The starting design is a nanobody that sits against the strands of a virulence RhuM family protein from Enterobacterales, using all three CDRs and part of its framework. Residues are numbered sequentially along each chain, not by an antibody convention. The structures and binding effects described here are computed, not measured.

Target: MEDKYLTQSPAGEFIMFASGDGKVRVECRFESNTLWLSQGMICELYGKAKATISEHIKNIFADGELEENSVVRFYRTTASDGKNYQIQYFSLPLILAVGYRVRSPRGTQFRQWATQTLQAYLIKGFVMANDTLKNPPG

Starting design: QVQLQESGGGLVQAGGSLRLSCAASGSVNSDYIMGWYRQAPGKQRELVAVIYKGVTNYADSVKGRFTISRDNAKNTVYLQMDSLRPEDTAVYYCNASNTDGDPTDYWGQGTQVTVSS

The binder's I33, V50, Y52, V55 and N57 gather around the target's F74. Framework Y37 hydrogen-bonds to the target's R76 and Q86, while CDR3 runs along Y85 to I87 and forms salt bridges with K50 and R76.

The first mutant combines I33Y, Y52I and D105Y. I33 and Y52 both rest on the target's F74, and D105 pairs with its R76. Predicted binding is much weaker, and no reliable pose emerges. Crowding at 33 or the lost charge at 105 could each be responsible.

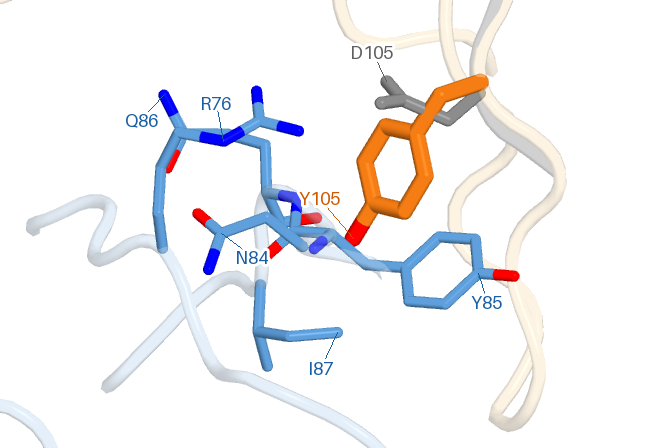
D105Y overlaid on the earlier pose, with the old side chain gray, the new one orange, and target R76 and N84 to I87 blue. The close-ups each come from a single predicted structure, whose polar contacts are dashed; the discussion ignores those that don't recur across predictions.

The next mutant carries Y52K, N57Q and G101D. Y52 lies against the target's F74 and Q88, N57 hydrogen-bonds to the F74 backbone, and G101 grazes K50. Predicted affinity is higher, and this becomes the best design so far. K52 keeps the F74 packing and hydrogen-bonds to Q88, while Q57 keeps its backbone bond and reaches R73. The binder's S97 also gains a bond to the target's Q86 backbone. Long, flexible polar side chains seem to suit the rim around F74, though no mutation is isolated.

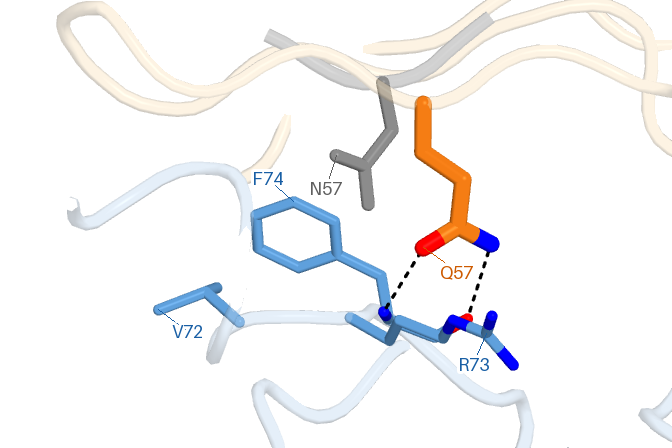
N57Q beside target V72, R73 and F74.

I33H, Q57V and N95Y replace residues that contact the target's F74, Q86 and I87, its R73 and F74, and its R76, respectively. The set is predicted to diminish binding sharply, leaving no dependable pose. Valine cannot make the side-chain hydrogen bond of Q57, and tyrosine may be too large beside R76.

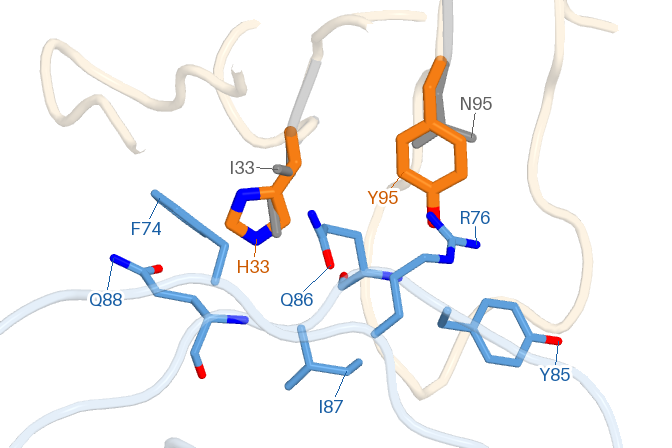
I33H and N95Y on the earlier pose, near target F74, R76 and Y85 to Q88.

V50A, D101Q and P103A alter a contact with the target's F74, a marginal one with K50, and one with Y85. Together they are computed to be favorable and are carried forward. Both alanines retain their partners, Q101 makes no lasting contact, and the binder's G54 gains a backbone hydrogen bond to the target's N69. Smaller side chains may let the loops settle more closely.

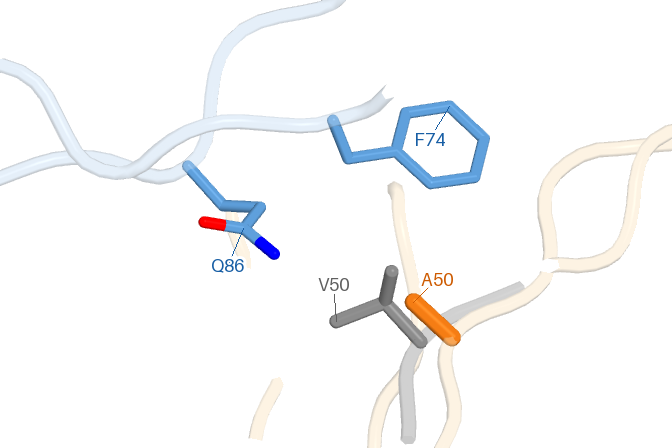
V50A with target F74 and Q86.

Next come I33T, T56H and D100Y. I33 spans the target's F74 and Q86 to Q88, the T56 backbone bonds to N69, and D100 now only brushes K50. By the model, this mutant is far less likely to bind, and its placement is uncertain. Threonine at 33 would offer the F74 ring less nonpolar surface.

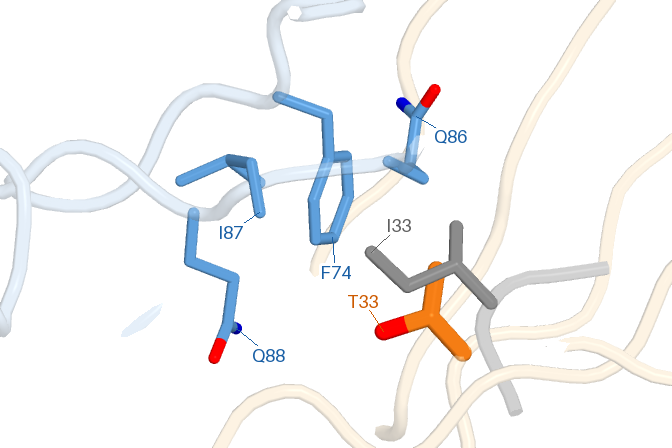
I33T facing target F74, Q86, I87 and Q88.

V55N, Q57W and D100E change the valine lying on the target's E68, V72 and F74, the glutamine bonded to the F74 backbone, and the aspartate near K50. Predicted affinity is much lower, with no convincing pose. A polar amide may fit poorly against V72 and F74, and tryptophan is bulky for the strand edge.

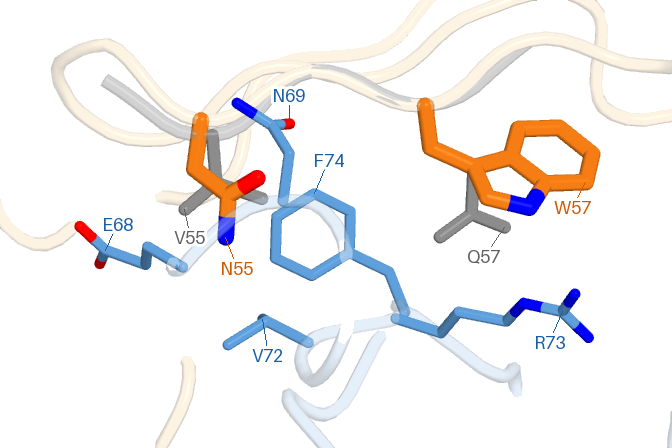
V55N and Q57W on the earlier pose, beside target E68, N69 and V72 to F74.

K52F, S97N and D105L replace the binder's polar links to the target's Q88, Q86 backbone and R76, respectively. The combination is computed to be strongly unfavorable and finds no settled position. Phenylalanine and leucine cannot form the hydrogen bond and salt bridge they displace, which may explain the result.

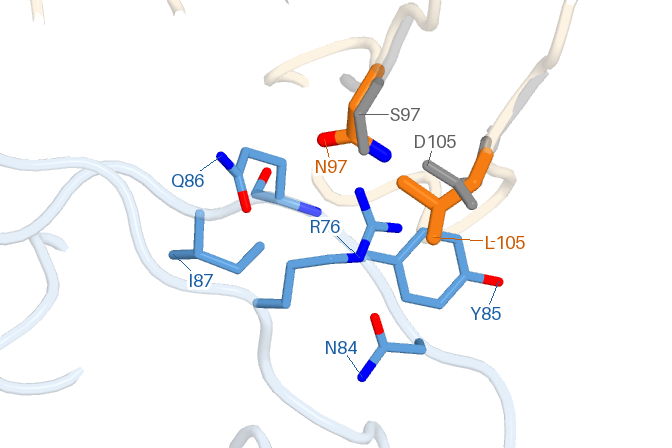
D105L and S97N on the earlier pose, near target R76 and N84 to I87.

S97G and D105E revisit the serine bonded to the target's Q86 and the aspartate that meets R76 and Y85. Predicted binding is weaker. E105 preserves the salt bridge but not the Y85 packing, G97 has no steady contact, and the binder's N95 loses its bond to R76. Keeping the charge apparently does not make up for these losses.

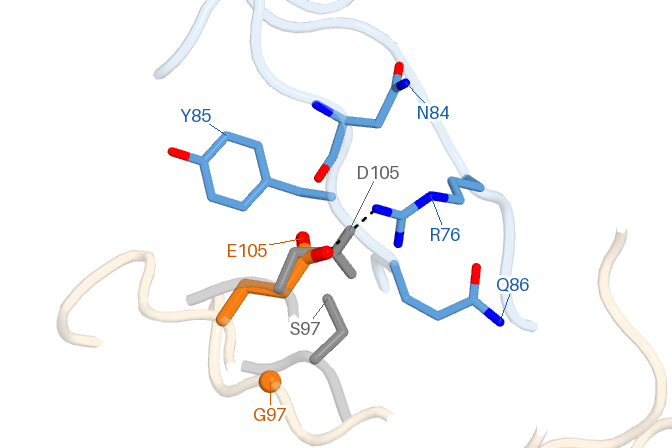
D105E and S97G with target R76 and N84 to Q86.

S97R and A103L enlarge two small residues that touch the target's Q86 and Y85. Predicted affinity falls steeply, and no reliable pose is found. CDR3 may lie too close to this strand to accommodate one or both.

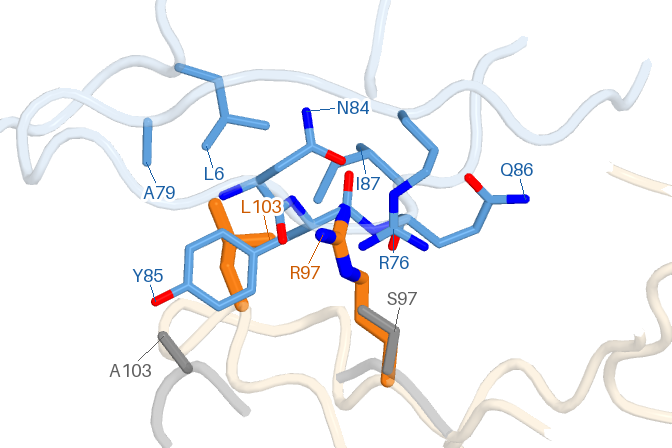
S97R and A103L on the earlier pose, near target L6, R76, A79 and N84 to I87.

In I51F, K52S and D100Q, the lysine bonds to the target's Q88, while I51 and D100 only skim F74 and K50. The mutant is less likely to bind, by the model. F51 stays marginal, Q100 has no stable contact, and S52 touches F74 but loses Q88, probably because it is too short. The G54 bond to the target's N69 also disappears.

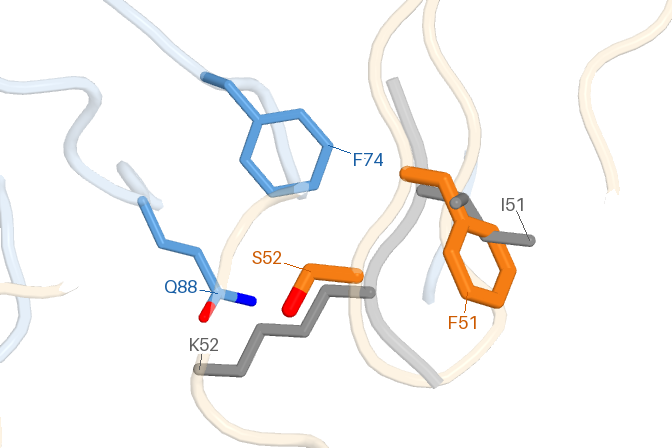
K52S and I51F with target F74 and Q88.

I33V, V55T and T99S alter two residues on the target's F74 and one on its Y85 and I87. These conservative mutations are predicted to diminish binding greatly, and the pose becomes uncertain. Each removes a little nonpolar surface, and the losses may add up.

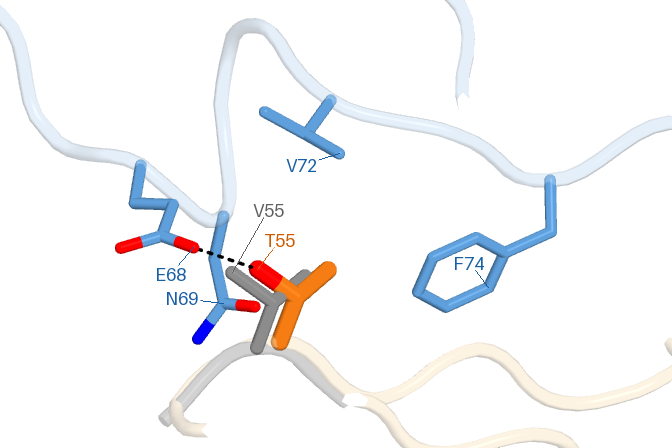
V55T beside target E68, N69, V72 and F74.

K52T, V55L and T104H affect the bond to the target's Q88, the packing on E68, V72 and F74, and a faint contact with Y85. Predicted binding is much weaker. T52 loses Q88 and H104 remains peripheral. L55 extends to the target's N69, but the backbone bonds from G54 and T56 to that residue vanish, suggesting that leucine pushes the loop away.

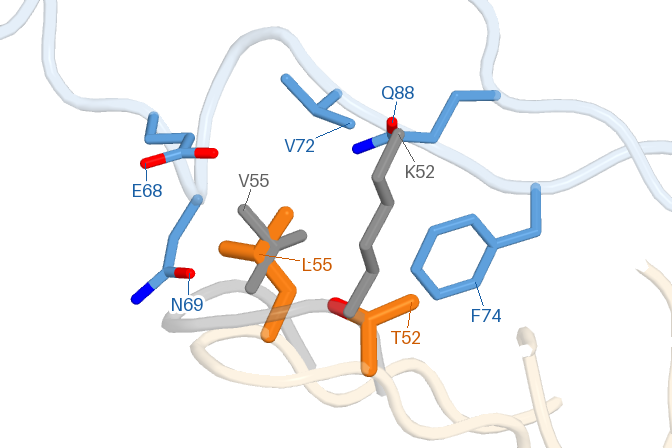
V55L and K52T with target E68, N69, V72, F74 and Q88.

T56H, Q57W and T104F replace residues that bond to the target's N69, bond to its F74 backbone, and graze its Y85. The set is computed to be highly unfavorable, with no trustworthy pose. T56H and Q57W have each appeared in an earlier mutant with the same outcome, so large rings here are suspect, though neither is tested alone.

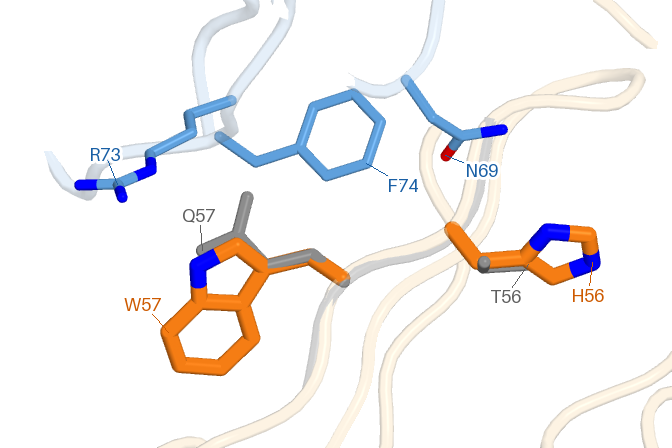
Q57W and T56H on the earlier pose, near target N69, R73 and F74.

T99Y and T104V change a threonine resting on the target's Y85 and I87 and another that scarcely reaches Y85. The pair is predicted to boost binding and yields the new best design so far. Y99 keeps the old contacts, adds packing on the target's K4, Y5, L6 and A79, and hydrogen-bonds to the K4 and Y5 backbone. V104 remains marginal. The likely explanation is that the tyrosine ring fills space between the strands and the N-terminal loop, with its hydroxyl finding backbone partners, although the two mutations are not separated.

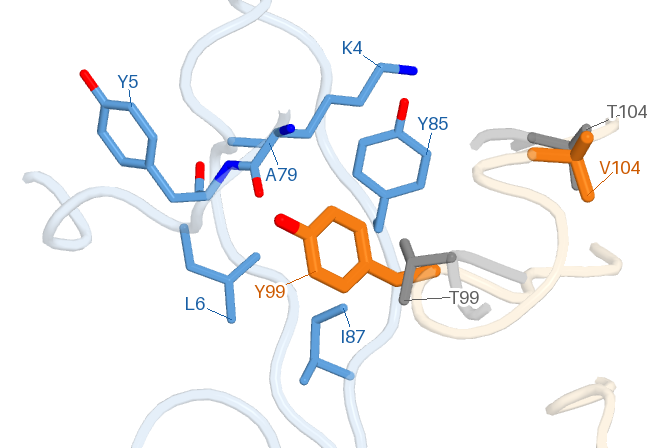
T99Y and T104V with target K4, Y5, L6, A79, Y85 and I87.

I33V, I51V and S97Q modify the central contact with the target's F74 and Q86 to Q88, a slight one with F74, and the bond to Q86. Predicted affinity is far lower, and no clear pose remains. Valine may underfill position 33, while glutamine may crowd position 97.

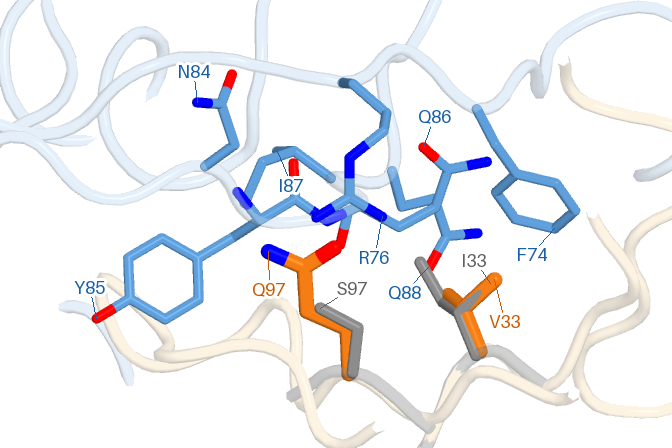
I33V and S97Q on the earlier pose, near target F74, R76 and N84 to Q88.

G54R, S97P and D100G replace residues that bond to the target's N69, bond to its Q86, and brush its K50. The model rates this mutant much less likely to bind and cannot place it with confidence. Proline lacks both a hydroxyl and a backbone NH, and arginine may distort a turn that depends on glycine.

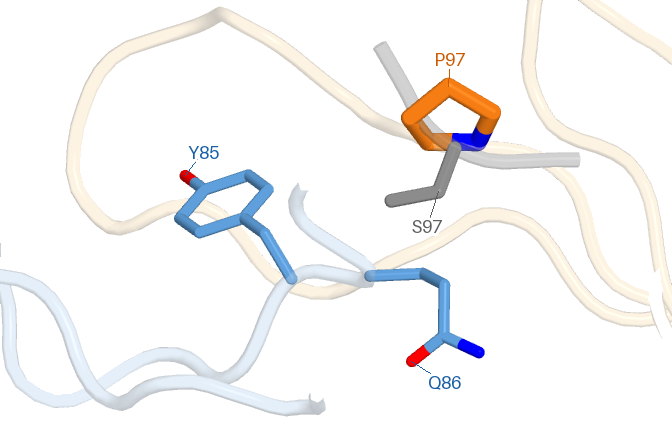
S97P on the earlier pose, beside target Y85 and Q86.

The best design overall carries V50A, Y52K, N57Q, T99Y, G101Q, P103A and T104V. Its predicted binding is much stronger than that of the starting design, and its interface is modelled with moderate confidence.

Final design: QVQLQESGGGLVQAGGSLRLSCAASGSVNSDYIMGWYRQAPGKQRELVAAIKKGVTQYADSVKGRFTISRDNAKNTVYLQMDSLRPEDTAVYYCNASNYDQDAVDYWGQGTQVTVSS

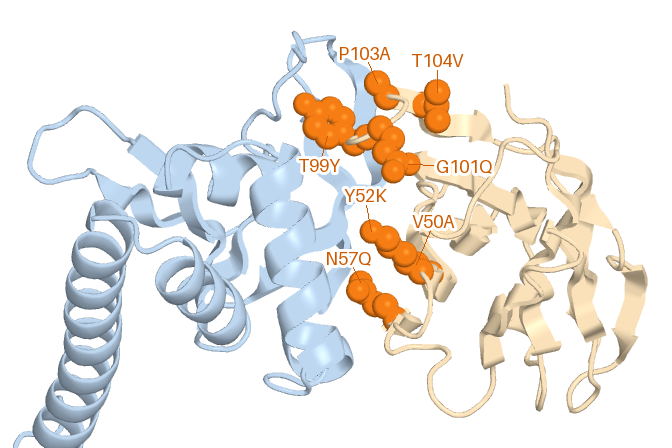
The final complex, with the target pale blue, the binder pale orange, and side chains that differ from the start as orange spheres.

Because mutations came in groups, the preferences at single positions remain inferences. The predictions favor a close nonpolar fit around the target's F74 from the binder's I33, A50 and V55, bordered by long polar residues: K52 for the target's Q88 and Q57 for the F74 backbone. They favor G54 beside the target's N69, a small hydrogen-bonding S97 against Q86, and Y37 and an acidic D105 at R76. The clearest room for bulk is at position 99, where tyrosine reaches the target's N-terminal loop. They disfavor resizing I33 or V55, replacing S97, shortening K52, placing large rings at 56 and 57, and removing the charge at 105.